The target is bacterial 5-hydroxyisourate hydrolase.

Target sequence: MATLTSHTLNGTDGTHAGEIPVTLTNLTTSTVTFTAQMDEGGRLSENIDAKDIDPDAMYELVFDTAGYWAARNMPAAVTQIALRFAMTDPEGAYHMPVILNPNSYSMWTSR

Starting nanobody, numbered sequentially rather than by an antibody scheme: QVQLVESGGGLVQAGGSLRLSCAASGYTDSIDYVGWFRQAPGKEREGVAAMMVEDGSTLYADSVKGRFTISRDKGKNTVYLQMDSLKPEDTATYYCAAVDLSDYERDEFHWGQGTQVTVSS

This is the structural model for those sequences.
Amino acid sequence: MATLTSHTLNGTDGTHAGEIPVTLTNLTTSTVTFTAQMDEGGRLSENIDAKDIDPDAMYELVFDTAGYWAARNMPAAVTQIALRFAMTDPEGAYHMPVILNPNSYSMWTSR
Amino acid sequence: QVQLVESGGGLVQAGGSLRLSCAASGYTDSIDYVGWFRQAPGKEREGVAAMMVEDGSTLYADSVKGRFTISRDKGKNTVYLQMDSLKPEDTATYYCAAVDLSDYERDEFHWGQGTQVTVSS
Repeated sequence: MATLTSHTLNGTDGTHAGEIPVTLTNLTTSTVTFTAQMDEGGRLSENIDAKDIDPDAMYELVFDTAGYWAARNMPAAVTQIALRFAMTDPEGAYHMPVILNPNSYSMWTSR
Repeated sequence: QVQLVESGGGLVQAGGSLRLSCAASGYTDSIDYVGWFRQAPGKEREGVAAMMVEDGSTLYADSVKGRFTISRDKGKNTVYLQMDSLKPEDTATYYCAAVDLSDYERDEFHWGQGTQVTVSS
């Protein structure tokens, strides 16, 4: 079983960025693996059955951030963030955190 | 955990300069993102400058671009904010912040106690 985790943090005020819709898609087959929403603390933790992971596929995790900024009356040029990666270990742990700003974002993950 | 201590605040006339320092101790090797935030009385805290530690890329609030510079001394585990051409609206408590983005359980902002900057007109 693989674990996909994420945390969306707000870089404009140093808080967390909650309730952002997210979608993980297998781009190789054009199928949705899951849809979810970041919780109030900006956290996501999804378990994916190993049999549902294709180690050769390209996956895309999309954060729909436009609504988050709109609710705060903050104009934003970055309205969606898409991270593309492989899950070559169907039993792996994958952490995909993002620090959000209206016109930029920062992301780092470890191996 | 990481501990952050700011210094270098003070009173300065408009147009002047200050350099803030942030000394980091504890488990500093895992920090991926460092930054400076500020909060004036009656206002919300706002991000001023940030740096990704590995590649040194930086980000600035529009209100300080061209006037403020974030930098880091890796050997001293110290982050700096050089503040030039200071304006009265820069008056605030300045906080150093750090994030370990690689660990789901620790990827949150860690804060210093803050240092006061007052810019007189």

All the structures and binding outcomes here come from computation, and none has been measured.

## Round 1: Tyr33 to Glu

Tyr33, in the binder's CDR1, rests against target Ile99 and Ser106. Once Glu is in the sequence, predicted affinity is far lower, and the starting design remains the current lead. The binder no longer settles into a reliable pose, perhaps because a carboxylate is a poor cover for the hydrophobic isoleucine.

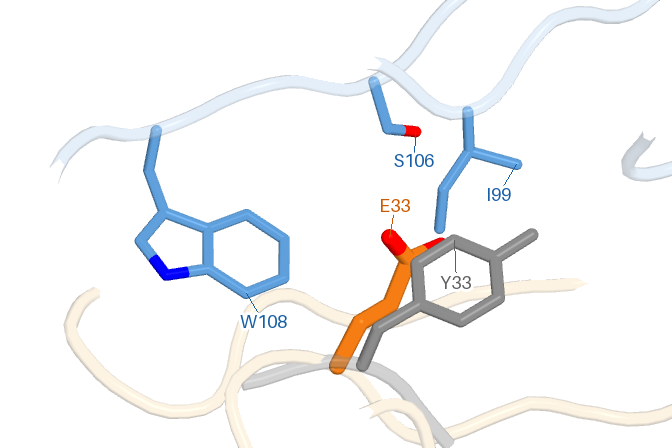
Tyr33 to Glu near target Ile99, Ser106 and Trp108, with the old side chain gray, the new one orange and target residues blue. The close-ups each come from a single predicted structure, whose polar contacts are dashed; the text goes by what most predictions agree on, which may be fewer bonds.

## Round 2: Asp107 to Tyr

Asp107, in CDR3, hydrogen-bonds to target His7 and His95 and forms a salt bridge with Arg43. With Tyr in place, modelled engagement is much worse than for the current lead, and the edit is dropped. The ring lies against target His7 and Pro97, but only the backbone hydrogen bond to His7 survives. Added bulk seems a poor trade for this polar network.

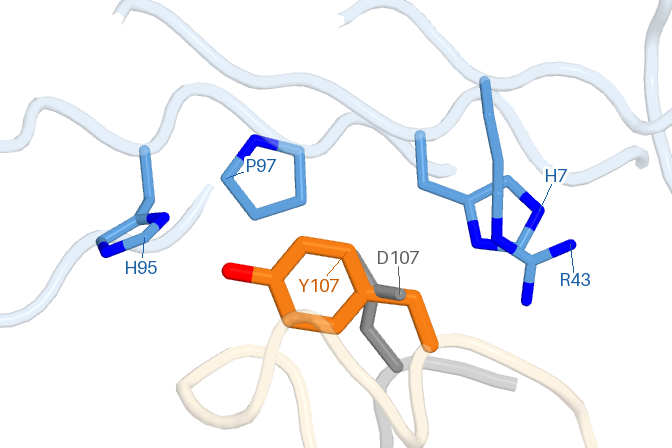
Asp107 to Tyr, with target His7, Arg43, His95 and Pro97.

## Round 3: Tyr33 to Lys

This edit puts a positive charge in place of the ring covering target Ile99 and Ser106. With Lys, the binder is expected to bind far less avidly, so Tyr stays. Again no dependable pose emerges. Since both charges fare badly, the likely problem is replacing a broad, uncharged surface with a charged one.

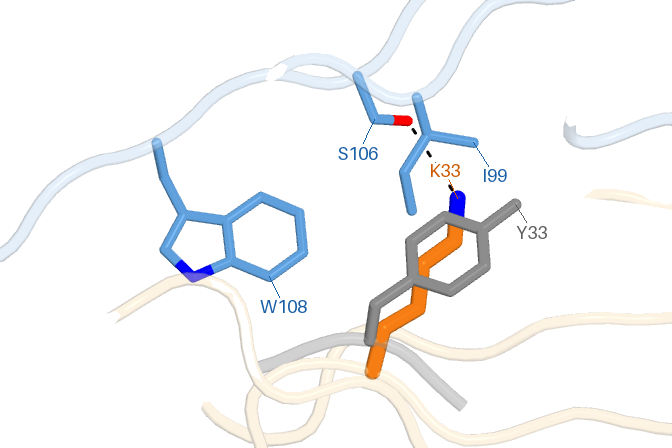
Tyr33 to Lys, with target Ile99, Ser106 and Trp108.

## Round 4: Met52 to Phe

Met52, in CDR2, lies against target Ser106 and Trp108. Relative to the current lead, predicted binding deteriorates with Phe, and Met is retained. Phe touches only the tryptophan, while binder Asp32 loses its hydrogen bond to that residue and binder Phe37 leaves target Gly11. The rigid ring may shift the binder where a flexible methionine adapts.

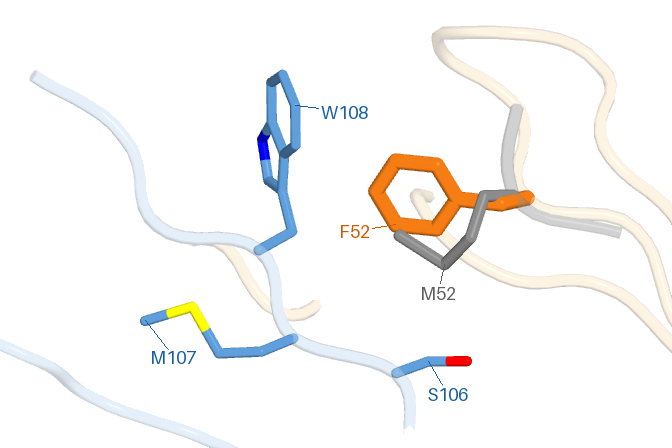
Met52 to Phe, with target Ser106, Met107 and Trp108.

## Round 5: Asp32 to Arg and Ser102 to Asp

Asp32, in CDR1, packs against target Trp108 and hydrogen-bonds to it; Ser102, in CDR3, only grazes target His95 and Ser110. The predicted effect of the pair is stronger binding, and this becomes the current lead. Arg32 keeps the packing without the hydrogen bond, Asp102 now meets Trp108 too, and binder Val99 reaches target Leu9. Fuller enclosure of the tryptophan may help, but neither edit can be credited alone.

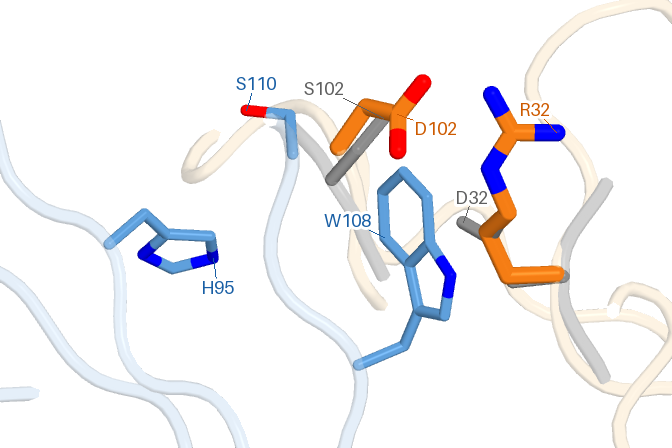
Ser102 to Asp and Asp32 to Arg, with target His95, Trp108 and Ser110.

## Round 6: Asp103 to Phe

Asp103, in CDR3, makes only glancing contact with target His95. In this model, Phe leaves the binder about as good at binding as before, and it is not adopted. The ring is just as peripheral, which probably explains the indifference. Next door, binder Asp102 trades packing on target Trp108 for a hydrogen bond.

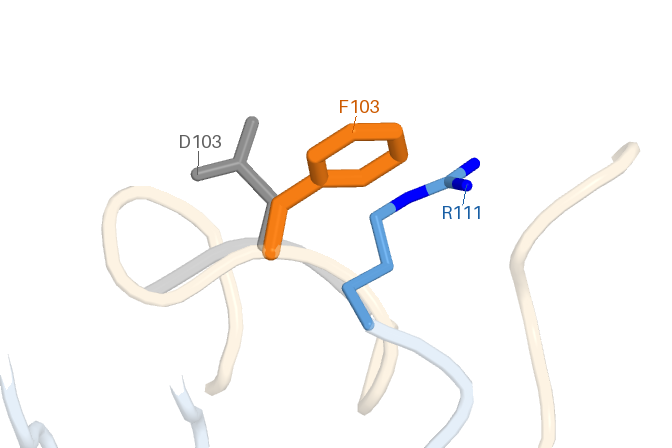
Asp103 to Phe, with target Arg111.

## Round 7: Asp107 to Asn

This edit keeps the size but removes the charge of the residue linking target His7, His95 and Arg43. Once Asn is in, computed affinity is higher, giving a new current lead. The salt bridge and the side-chain hydrogen bond to His7 go, but Asn has backbone hydrogen bonds with both His7 and Arg43, and it packs against His95 while still hydrogen-bonding to it. A compact polar fit apparently matters more than charge, and an amide should be cheaper to bury.

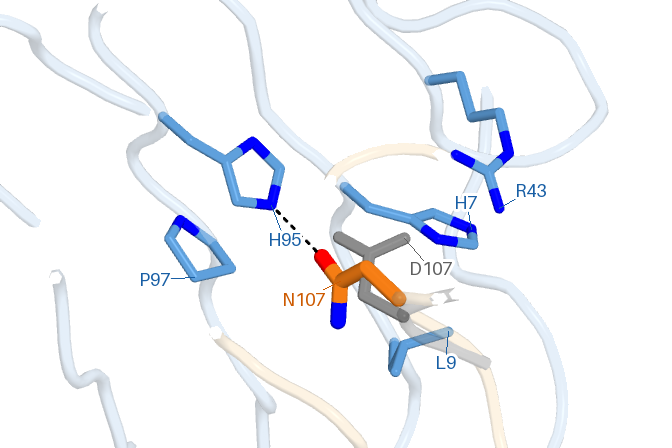
Asp107 to Asn, with target His7, Leu9, Arg43, His95 and Pro97.

## Round 8: Leu59 to Thr

Leu59, in CDR2, brushes target Asn101 and Ser104. With Thr in place, the target is predicted to be engaged about as well as by the current lead, which stands. Thr skims only Ser104, so this edge position seems to contribute little with either residue.

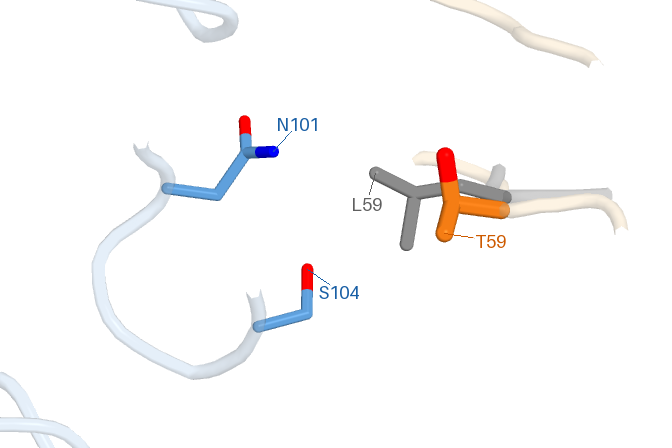
Leu59 to Thr, with target Asn101 and Ser104.

## Round 9: Asn107 to His and Glu108 to Tyr

Asn107 ties CDR3 to target His7, Arg43 and His95, while its neighbor Glu108 lightly touches target His7, Leu9 and Arg43. With both edits, the modelled binder holds the target much less avidly, and neither is kept. His107 hydrogen-bonds to target His7 and reaches Leu9 and Pro97, but loses Arg43 and His95; Tyr108 only grazes Leu9. This echoes the trouble with a ring at 107 in round 2, though losing the glutamate may also matter.

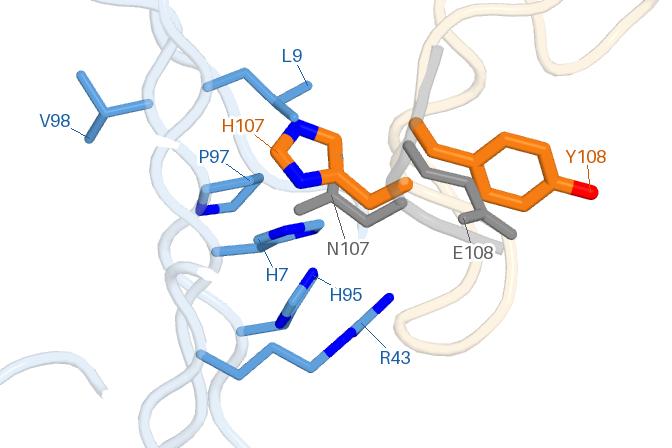
Asn107 to His and Glu108 to Tyr, with target His7, Leu9, Arg43, His95 and Pro97.

## Round 10: Leu101 to Met

Leu101, in CDR3, sits on a hydrophobic patch formed by target Pro97, Ile99 and Trp108. Against the current lead, predicted binding improves, and Met is carried forward. It keeps those contacts and adds target Met107. The longer, unbranched chain probably fills the patch more completely.

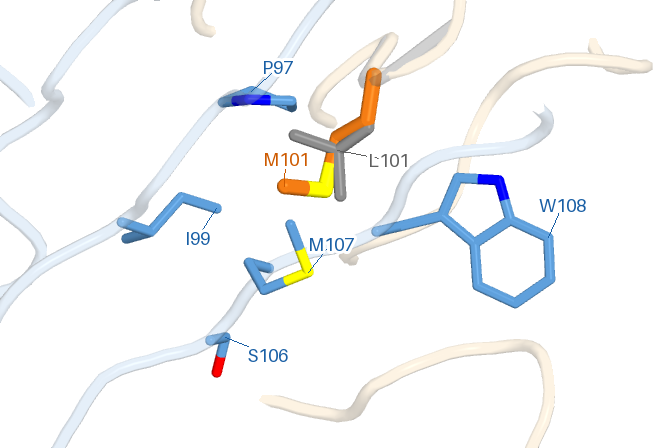
Leu101 to Met, with target Pro97, Ile99, Ser106, Met107 and Trp108.

## Round 11: Arg32 to Thr

Arg32 leans on target Trp108. With Thr, binding is expected to be neither much stronger nor weaker, so Arg stays. Thr touches the same tryptophan, suggesting that neither length nor positive charge is essential. Elsewhere, gains and losses may cancel: binder Met101 adds contacts with target His95 and Val98, while binder Tyr104 leaves target Ser45 and binder Asp102 swaps its hydrogen bond to Trp108 for packing.

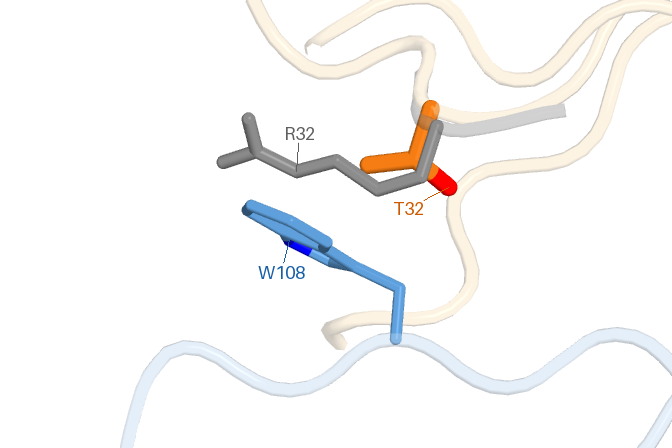
Arg32 to Thr, with target Trp108.

## Round 12: Leu59 to Ile and Asp102 to Glu

Leu59 skims target Asn101 and Ser104, and Asp102 hydrogen-bonds to target Trp108 in the current lead. In this model, the pair leaves binding essentially where it was and is not taken up. Ile59 stays marginal, and Glu102 packs against the tryptophan instead. That hydrogen bond looks dispensable, as it did in round 11.

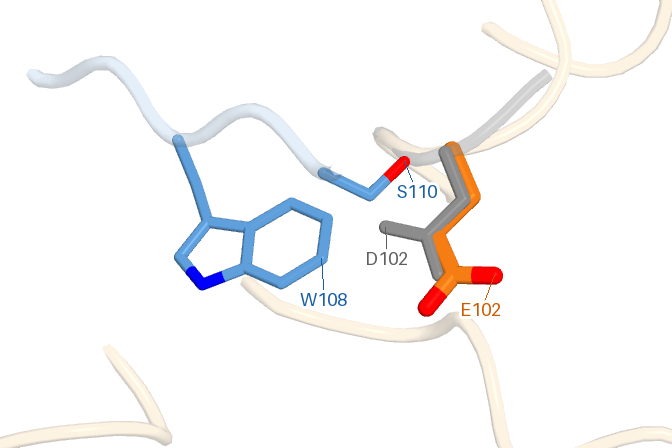
Asp102 to Glu, with target Trp108 and Ser110.

## Round 13: Tyr104 to Asp and Asn107 to Asp

Tyr104, in CDR3, spreads across target Thr5, Ser6, Arg43, Ser45 and His95, with a backbone hydrogen bond to Arg43. Asn107 holds target His7, Arg43 and His95. Once both are Asp, predicted affinity is far lower, and the current lead is unchanged. Asp104 makes no lasting contact, Asp107 loses Arg43, and binder Met101 slips off target Ile99 and Met107. Removing the broad ring is plausibly costly, but the pair also reverses the favorable edit of round 7.

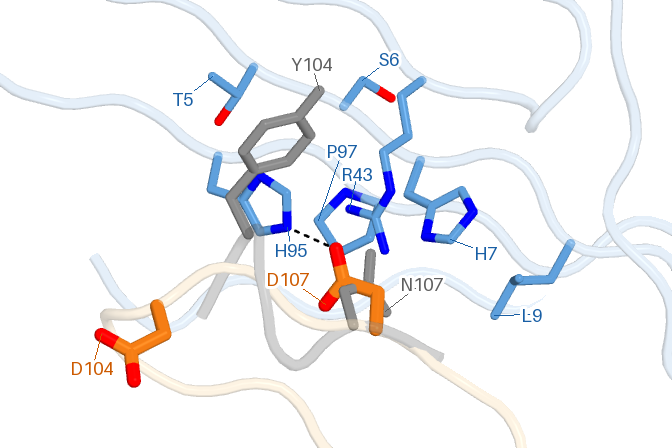
Asn107 to Asp and Tyr104 to Asp, with target Thr5, Ser6, His7, Arg43 and His95.

## Round 14: Arg32 to Tyr and Tyr104 to Phe

Arg32 contacts target Trp108, and Tyr104 covers the surface around target Ser6 and Arg43. With these edits in place, computed engagement is much worse than for the current lead, and both are discarded. Tyr32 still meets the tryptophan, Phe104 keeps everything except target Ser45, and binder Asp102 moves its hydrogen bond from target Trp108 to Ser110. Such small shifts do not explain so large a drop, and either edit could be responsible.

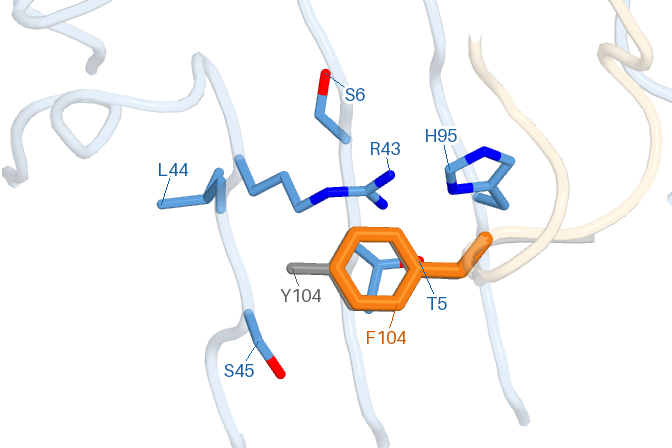
Tyr104 to Phe, with target Thr5, Ser6, Arg43, Ser45 and His95.

## Round 15: Tyr33 to Leu

Here an aliphatic side chain replaces the ring on target Ile99 and Ser106. With Leu, the binder is predicted to bind less avidly, so Tyr remains. Leu holds Ile99 but misses Ser106. The loss is milder than with Glu or Lys, though those were tried in an earlier design. Hydrophobicity seems to preserve the pose, with tyrosine's reach adding more.

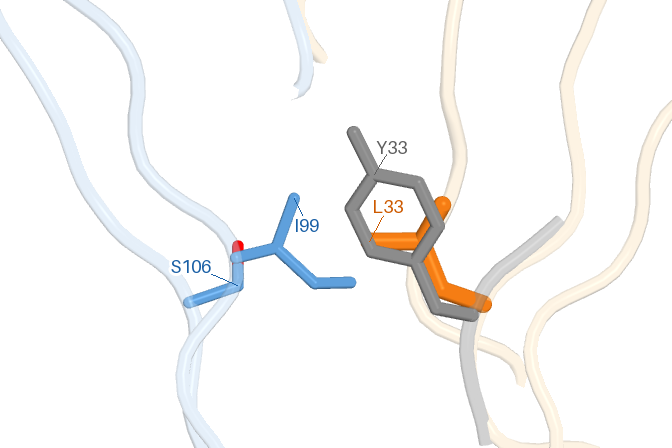
Tyr33 to Leu, with target Ile99 and Ser106.

## Round 16: Tyr104 to Arg

This edit changes Tyr104 alone, on its patch of target Thr5, Ser6, Arg43, Ser45 and His95. Modelled binding deteriorates relative to the current lead, and Arg is set aside. It keeps Thr5, His95 and the backbone hydrogen bond, but no longer packs against Ser6, Arg43 or Ser45. A slender chain probably covers this surface poorly, and its charge may be unwelcome beside target Arg43.

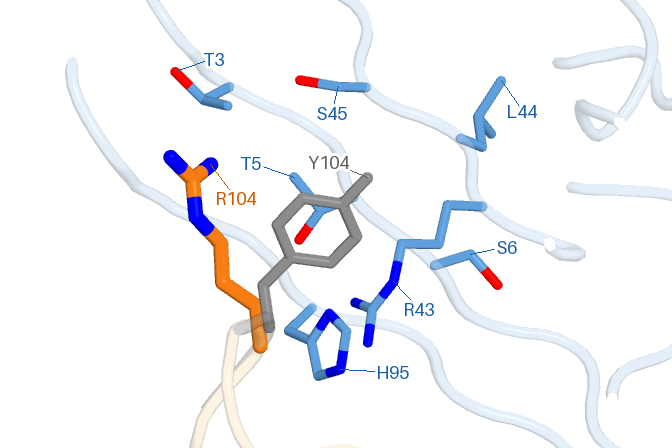
Tyr104 to Arg, with target Thr5, Ser6, Arg43, Ser45 and His95.

## Round 17: Phe109 to Ile

Phe109, in CDR3, lies over target Leu9, Asn10 and Gly14. The predicted effect of Ile is much weaker binding, and Phe is kept. No convincing pose remains. Hydrophobicity alone seems insufficient: a flat ring can lie close against the backbone at a glycine, as a branched side chain may not.

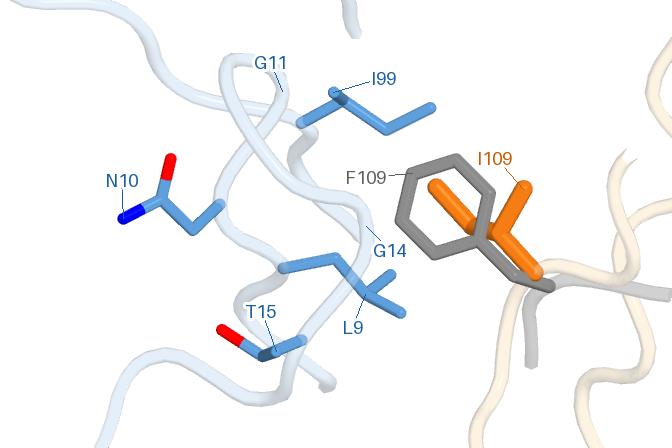
Phe109 to Ile, with target Leu9, Asn10 and Gly14.

## The final design

The best design overall comes from round 10 and carries Asp32 to Arg, Leu101 to Met, Ser102 to Asp and Asp107 to Asn. It is predicted to bind far better than the start, with a confidently modelled interface.

Final sequence: QVQLVESGGGLVQAGGSLRLSCAASGYTDSIRYVGWFRQAPGKEREGVAAMMVEDGSTLYADSVKGRFTISRDKGKNTVYLQMDSLKPEDTATYYCAAVDMDDYERNEFHWGQGTQVTVSS

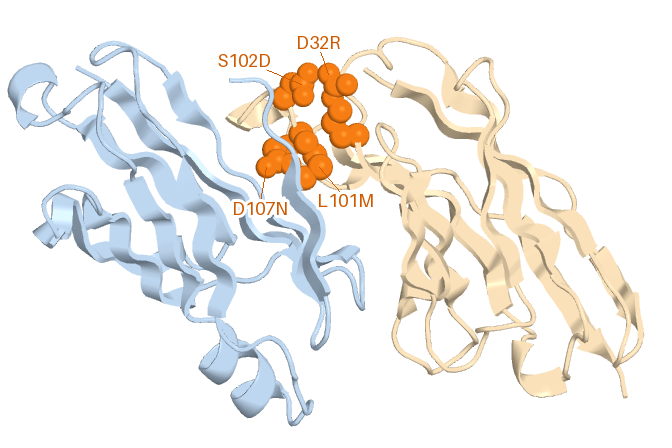
The final complex, with the target pale blue, the binder pale orange and side chains that differ from the start as orange spheres.

## What the target wants

The predictions favor aromatic side chains at three binder positions: Tyr33 on target Ile99 and Ser106, Tyr104 on the surface around target Arg43, and Phe109 over target Leu9 and Gly14. They favor flexible methionines at 101, on the target's Pro97, Ile99, Met107 and Trp108, and at 52, beside target Ser106. At 107 they prefer a small neutral amide among target His7, Arg43 and His95; in the final model, binder Glu108 supplies the salt bridge to that arginine.

Binder residues 32 and 102 flank target Trp108 and tolerate some variation, while 59 and 103 seem to matter little. The framework residues Phe37, Arg45, Gly47 and Trp111 hold the target's Gly11 to Gly14 segment, but were never varied.

The predictions argue against a charge at 33 or 104, an aliphatic replacement for the ring at 33 or 109, and a ring at 52 or 107.